Client: What surface does this nanobody cover on its target, a bacterial nucleotidyltransferase domain-containing protein?

Consultant: A largely hydrophobic patch formed by a strand and nearby helices, with acidic residues along its edges. All structures and binding effects here are computed, not measured.

Client: Here are the chains, numbered sequentially rather than by an antibody scheme.

Target: MTDRDRDIARQFKAVIERCGVPVVKLILYGSRARGDATDESDLDLMVVLESADPDFDEAVERVAWQVGFDSGIVVSTVVFTRDELEKSPLRCSPFVNTVQREGIAV

Starting binder, our first baseline: EVQLVESGGGQVETGGSLRLSCQASGSNFSRYKIAWFRQRPGKEREFVATIIGPKGLTTYGSSVKGRFTISRDNAKSTVYLQMNSLKPEDTAVYYCYAHRSSDYSWGQGTQVTVSS

Backbone model:
């Protein structure tokens, strides 16, 4: 993960928090977390929320588009609640396990 | 609350293929995290495949990777599991699962039997 990647992710986090999105944590994953990204790689973010609401999902998507446009890269998001990651059957998926192993908290 | 109905199960020979469908009722289908799980005889329910997020991110359990493909048709509110190169150890009841926040559901299950 480059300093630029971290700055973009922190900007994204700050903006969604100002929109009232109840962010528990933001995790960068994928090629930029592993260090094998190109300049054209997506910036992959898992957004962990306290609670879910369609308005939060919309805000996350809107801000991801805007930050990506301003930064010249695609910001790709997936949204989980804390309970989904800790208590649901999805916690056992290889995707969640990979993000927990390789992801970088921002 | 979302309701899920699986279909497409049946009996097939080793090496054969089946396509399972999971049809959902309810709005905002594309926002659900959708997964297939299975319960083999005498075993606990285990993860098979998931598709999540607006981009349709897919991941698979190690025992089915390369043989099974999960896909989604948002216009039809349906998730599919294409199962190729089936083996006797794939014999199980297959369950669809959908989750969004505190709203979640399991389907009733559909039996897949792979004969040797």
């Amino acid at each position: 993960m480059t300093d630029r990647d971290r700055d973009i992710a922190r900007q994204f986090k700050a903006v969604i928090e100002r929109c009232g999105v109840p962010v528990v944590k933001l995790i960068l994953y994928g090629s930029r977390a592993r260090g094998d990204a190109t300049d054209e790689s997506d910036l992959d973010l898992m957004v962990v929320l306290e609670s879910a609401d369609p308005d939060f999902d919309e805000a996350v998507e809107r801000v991801a588009w805007q930050v990506g446009f301003d930064s010249g890269i695609v910001v790709s998001t997936v949204v989980f609640t804390r309970d989904e990651l800790e208590k649901s059957p999805l916690r056992c998926s290889p995707f969640v396990n990979t993000v927990q192993r390789e992801g970088i908290a921002v | 609350e979302v309701q899920l109905v699986e279909s497409g199960g049946g009996q097939v020979e080793t090496g054969g293929s089946l396509r399972l469908s999971c049809q959902a009722s309810g709005s905002n289908f594309s926002r659900y995290k959708i997964a297939w799980f299975r319960q083999r005889p005498g075993k606990e329910r285990e993860f098979v495949a998931t598709i999540i997020g607006p981009k349709g991110l897919t991941t698979y359990g190690s025992s089915v990777k390369g043989r099974f493909t999960i896909s989604r048709d948002n216009a039809k509110s349906t998730v599919y599991l294409q199962m190729n190169s089936l083996k006797p150890e794939d014999t199980a009841v297959y369950y669809c699962y959908a989750h969004r926040s505190s709203d979640y559901s399991w389907g009733q299950g559909t039996q897949v039997t792979v004969s040797s």

How does R31N with Y97H and R100N look for binding?

Consultant: Poor; predicted binding deteriorates. In the baseline, binder Arg31 forms salt bridges with target Asp57 and Glu61, Tyr97 rests on target Pro89 and Leu90, and Arg100 grazes target Glu84. The mutant cannot be placed reliably, so the cause is unclear.

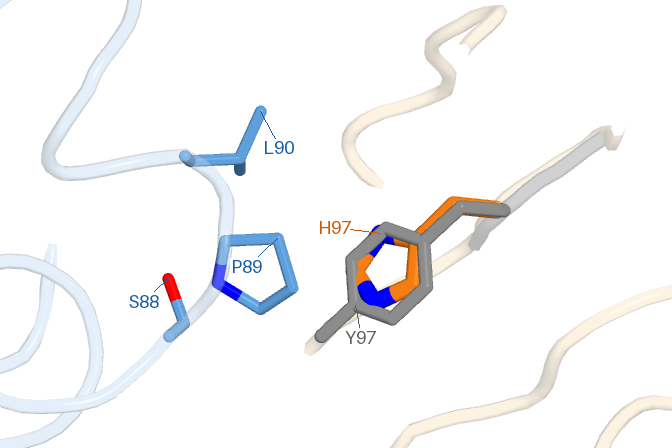
Y97H near target Ser88, Pro89 and Leu90, with the old side chain gray, the new one orange and target residues blue. These views use one predicted model apiece and draw its polar contacts as dashes; the text follows the consensus of the predictions, so the two can differ.

Client: If we introduce P54Y and L57I, should we expect improvement?

Consultant: No, expect no meaningful change. Binder Tyr54 leans on target Glu61, which proline only brushes, and Ile57 adds target Val78 while keeping Phe95. The extra contact brings no evident benefit, so the baseline stays.

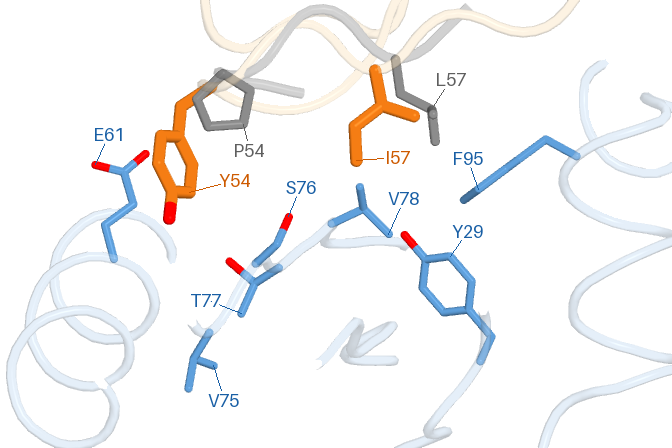
L57I and P54Y near target Glu61, Val78 and Phe95.

Client: Should Y97I with H99K be considered a gain-of-binding mutant?

Consultant: No, it is predicted to lose binding. It removes the binder rings lying against target Pro89, Leu90 and Glu84, and has no dependable bound arrangement. Either substitution could be responsible.

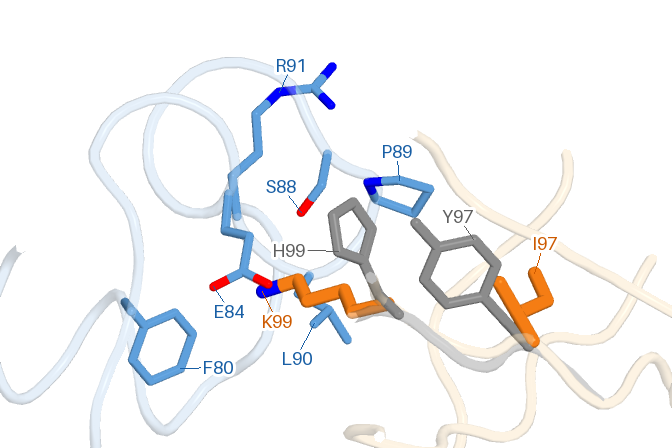
H99K and Y97I, laid onto the baseline pose, near target Glu84, Pro89 and Leu90.

Client: Tell me whether K33R with H99K gains or loses affinity.

Consultant: Predicted affinity falls sharply. Binder Lys33 forms a salt bridge with target Glu84, hydrogen-bonds to the Val79 backbone and lies against Phe80 and Leu90. Arginine keeps the charge but may fit that niche poorly. However, the mutant's placement is uncertain, and binder His99 is replaced too.

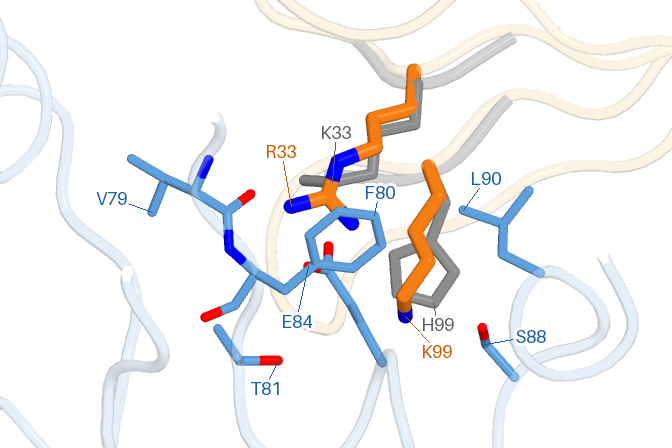
K33R and H99K, laid onto the baseline pose, near target Val79, Phe80 and Glu84.

Client: I52W with L57I would impair recognition of the target. True?

Consultant: True, modelled recognition is impaired. Binder Ile52 nestles against target Val78, Phe80 and Phe95, where tryptophan may be too bulky. No trustworthy pose confirms this, but L57I is tolerated alongside P54Y, making I52W the likelier cause.

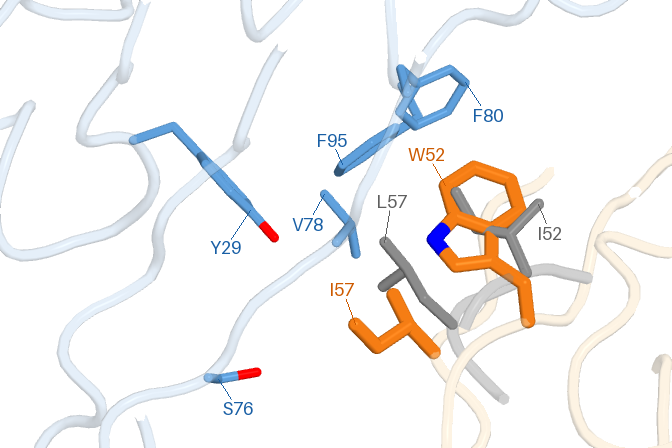
I52W and L57I near target Val78, Phe80 and Phe95.

Client: True or false: relative to the baseline, R31L with T50V and Y97F would favor binding.

Consultant: False; predicted binding is about the same. Binder Phe97 keeps tyrosine's contacts with target Pro89 and Leu90, suggesting the hydroxyl is dispensable, and position 50 remains marginal. Binder Leu31 gives up the salt bridges, perhaps offset by a new hydrogen bond from His99 to target Ser88.

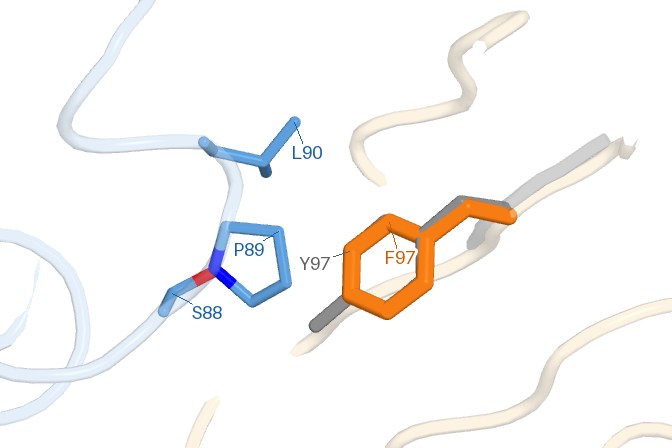
Y97F near target Ser88, Pro89 and Leu90.

Client: How does L57V with H99N look?

Consultant: Unremarkable, with predicted binding essentially unchanged. Binder Val57 still reaches target Phe95, while Asn99 trades histidine's contact with target Leu90 for a hydrogen bond to Glu84. The starting design remains the baseline.

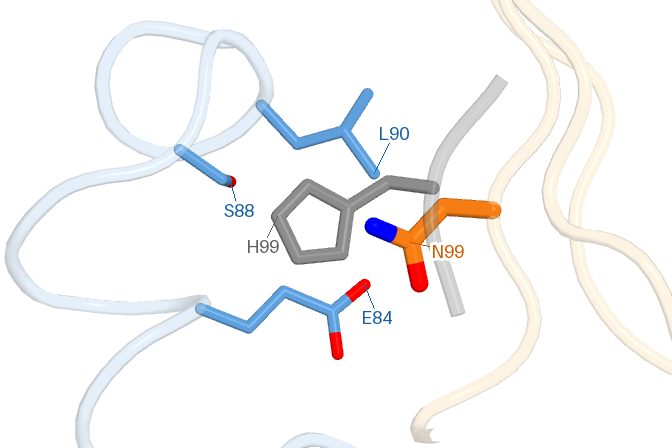
H99N near target Glu84, Ser88 and Leu90.

Client: If we introduce R31S and H99R, should the binder improve?

Consultant: Yes, a large improvement is expected, and this becomes the baseline. Binder Arg99 lies along target Ser88 and Leu90, where histidine meets Glu84 and Leu90. Binder Thr59 and Ser101 pick up target Pro94 and Thr81, respectively. Binder Ser31 makes no lasting contact, so the old salt bridges appear unnecessary, though neither substitution earns the credit alone.

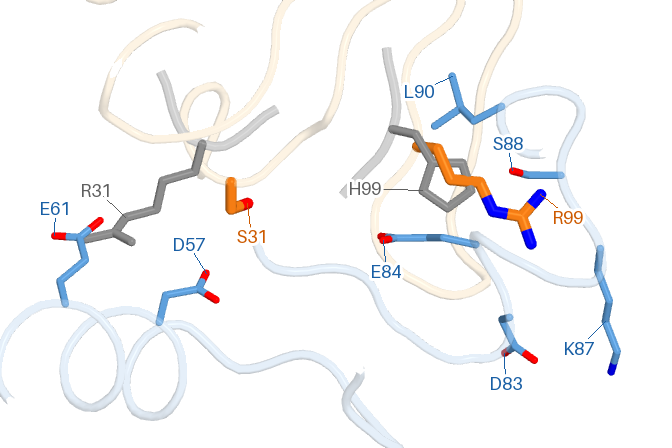
H99R and R31S near target Asp57, Glu61, Ser88 and Leu90.

Client: Is P54I with R99K a gain-of-binding mutant?

Consultant: No, predicted binding drops steeply. In the baseline, binder Pro54 touches target Glu61 and Arg99 meets target Ser88 and Leu90; the mutant finds no convincing fit. Every mutant with Lys99 fares badly, although losing proline's rigidity could also matter.

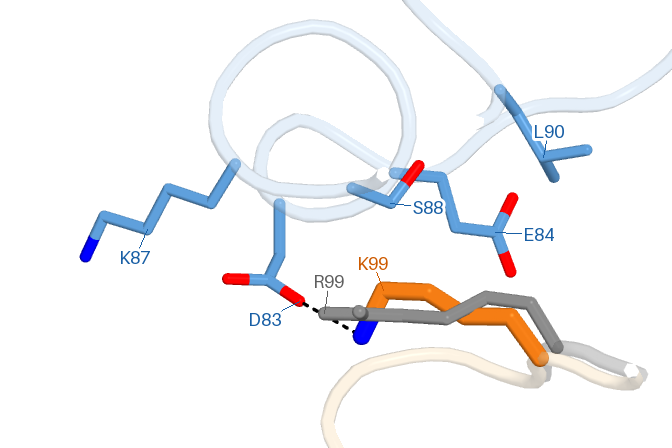
R99K near target Glu84, Ser88 and Leu90.

Client: Does S101E with S102P gain or lose affinity?

Consultant: It loses predicted affinity. Binder Glu101 keeps the backbone hydrogen bond to target Glu84 but brings negative charge beside that residue and Asp83, probably causing repulsion. Binder Pro102 also loses serine's faint touch on target Asp83.

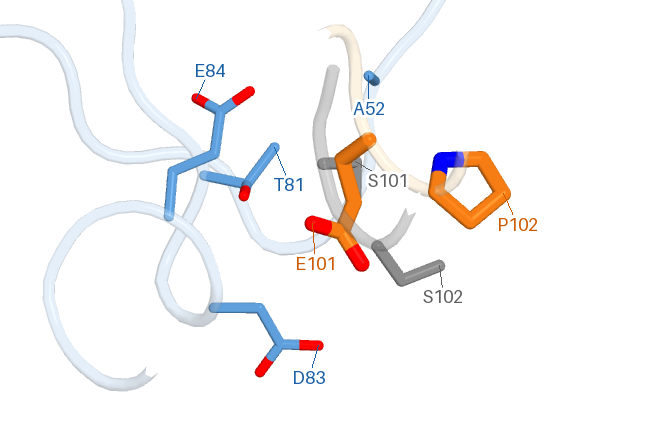
S101E and S102P near target Thr81, Asp83 and Glu84.

Client: R100Y with S101G would impair recognition. True?

Consultant: Not true; modelled recognition improves greatly, and both substitutions join the baseline. Binder Arg100 hardly engages, whereas Tyr100 lies against target Ala52, Asp53 and Pro54, hydrogen-bonding to Asp57 and the Asp53 backbone. Binder Gly101 gives up target Thr81 but keeps the bond to Glu84, which needs no side chain.

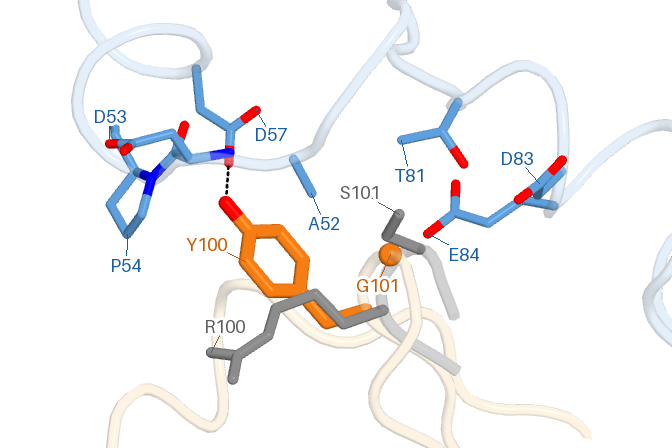
R100Y and S101G near target Ala52, Asp53, Pro54, Asp57 and Glu84.

Client: True or false: S31T with Y100T would favor binding.

Consultant: False; it strongly disfavors computed binding. Binder position 31 skims target Asp57 either way, but Thr100 loses tyrosine's packing and hydrogen bonds, presumably because it is too short to reach.

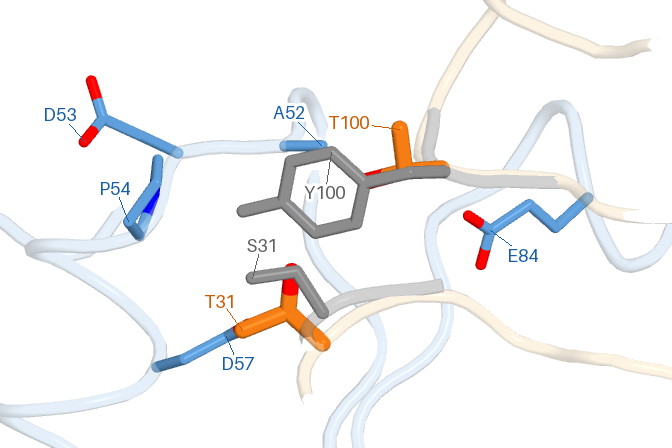
Y100T and S31T near target Ala52, Asp53, Pro54 and Asp57.

Client: How does T50A with K55R and R99L look?

Consultant: Promising: predicted binding improves, making this the baseline. Binder Leu99 keeps the contacts arginine now has with target Glu84 and Ser88 and adds Leu90, a plausible hydrophobic match. Binder Arg55 settles against target Ser76, while Ala50 stays marginal. Elsewhere, binder Phe37 and Phe47 gain target Leu90 as Tyr97 loses it, and Thr59 hydrogen-bonds to the target's Phe95 backbone. The substitutions' contributions cannot be separated.

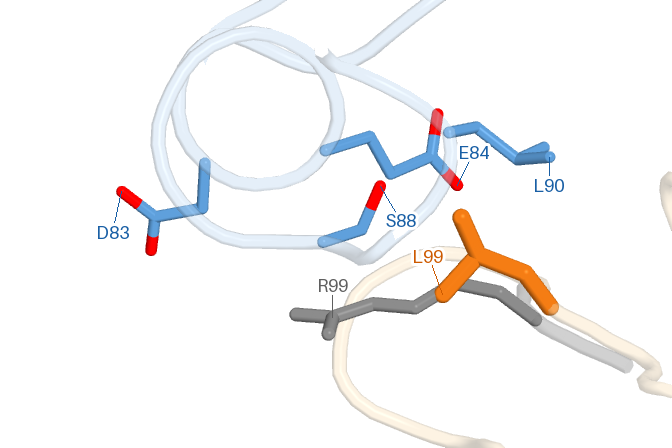
R99L near target Glu84, Ser88 and Leu90.

Client: If we introduce P54D, T59S and L99F, should we expect improvement?

Consultant: No, expect a large decline. Binder Asp54 puts negative charge beside target Glu61, and Phe99 loses leucine's contacts with target Ser88 and Leu90. Both could hurt, whereas binder Ser59 preserves threonine's interactions with target Phe95.

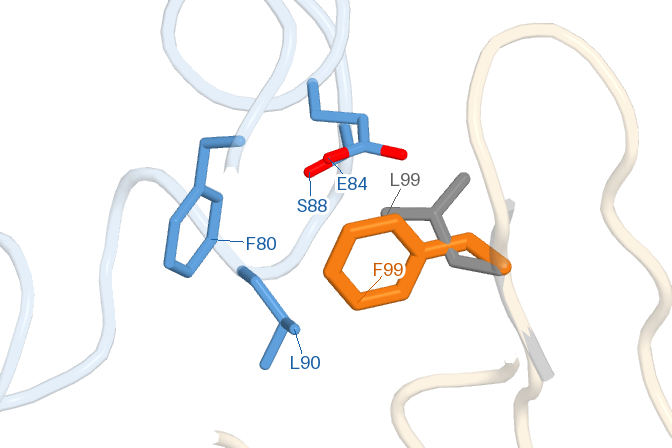
L99F near target Phe80, Glu84, Ser88 and Leu90.

Client: Should P54S with L57Y count as a gain-of-binding mutant?

Consultant: No, it loses predicted binding. Binder Ser54 replaces proline's packing against target Glu61 with a hydrogen bond, and Tyr57 meets target Val78 and Phe95 as leucine does. These contacts do not explain the decline.

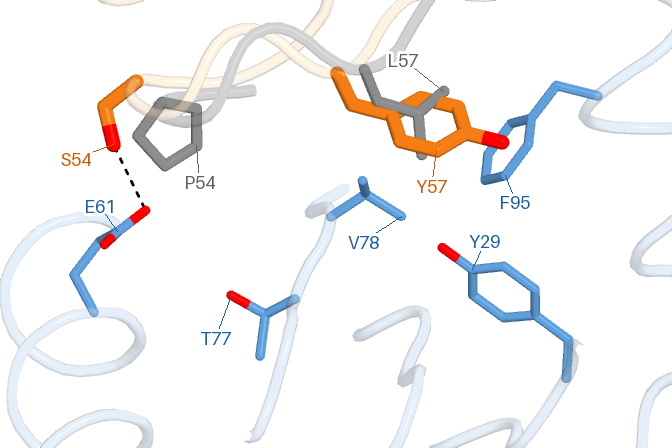
L57Y and P54S near target Glu61, Val78 and Phe95.

Client: Tell me whether Y100R with G101K gains or loses affinity.

Consultant: It loses a great deal of computed affinity. Binder Arg100 forfeits tyrosine's hydrogen bonds and only grazes target Glu84. Binder Lys101 reaches target Ala52, Asp53 and Pro54 instead, but binder Phe37 and Phe47 lose target Leu90. Positive charge seems a poor substitute for the ring, even on this acidic edge.

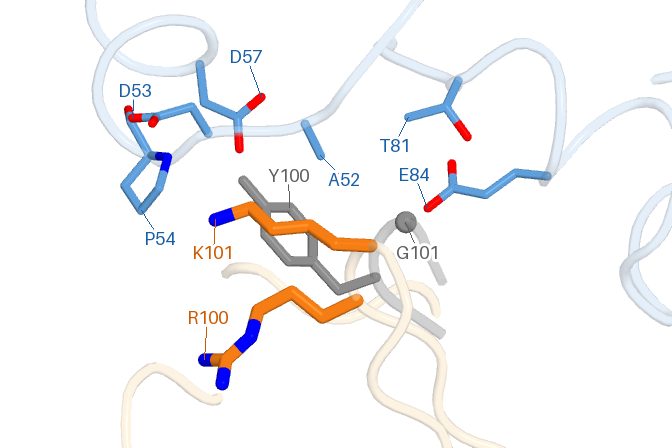
Y100R and G101K near target Ala52, Asp53, Pro54 and Glu84.

Client: K33Y with Y97W would impair recognition. True?

Consultant: True, modelled recognition is severely impaired. Binder Tyr33 cannot reproduce lysine's salt bridge to target Glu84, and Trp97 may crowd target Pro89. Without a credible bound structure, both explanations are tentative.

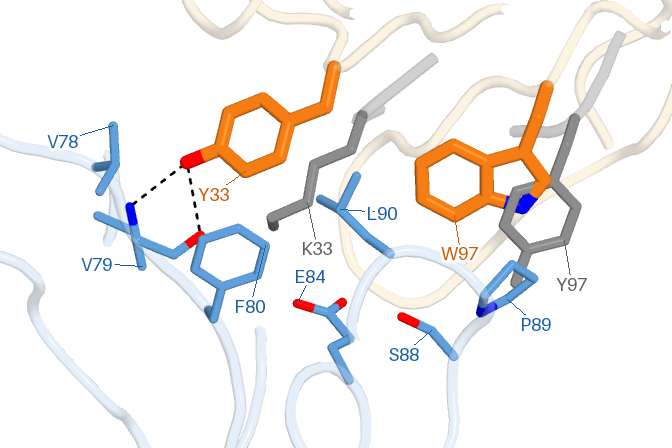
K33Y and Y97W near target Val79, Glu84, Pro89 and Leu90.

Client: Which design is best overall?

Consultant: The one carrying R31S, T50A, K55R, H99L, R100Y and S101G. It is predicted to bind far better than the start, with a confidently modelled interface.

Final binder: EVQLVESGGGQVETGGSLRLSCQASGSNFSSYKIAWFRQRPGKEREFVAAIIGPRGLTTYGSSVKGRFTISRDNAKSTVYLQMNSLKPEDTAVYYCYALYGSDYSWGQGTQVTVSS

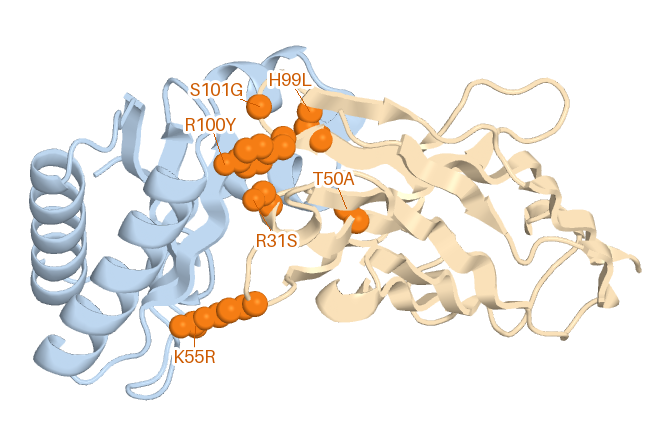
The final complex, with the target pale blue, the binder pale orange and side chains that differ from the start as orange spheres.

Client: So what does this target want from a binder?

Consultant: The predictions favor hydrophobic cover: binder Phe37, Phe47, Tyr97 and Trp106 around target Pro89 and Leu90, and aliphatic Ile52 and Leu57 over target Val78, Phe80 and Phe95. The favored polar anchors are binder Lys33 and the Gly101 backbone at target Glu84, and binder Thr59 at the target's Phe95 backbone. They also favor tyrosine at binder position 100, offering both packing and hydrogen bonds, leucine or arginine at 99, and proline at 54. Position 31 needs no charge.

They disfavor acidic residues at binder positions 54 and 101, lysine or phenylalanine at 99, tryptophan at 52 or 97, and replacing Lys33 or Tyr100. Because the substitutions come in combinations, each individual preference remains an inference.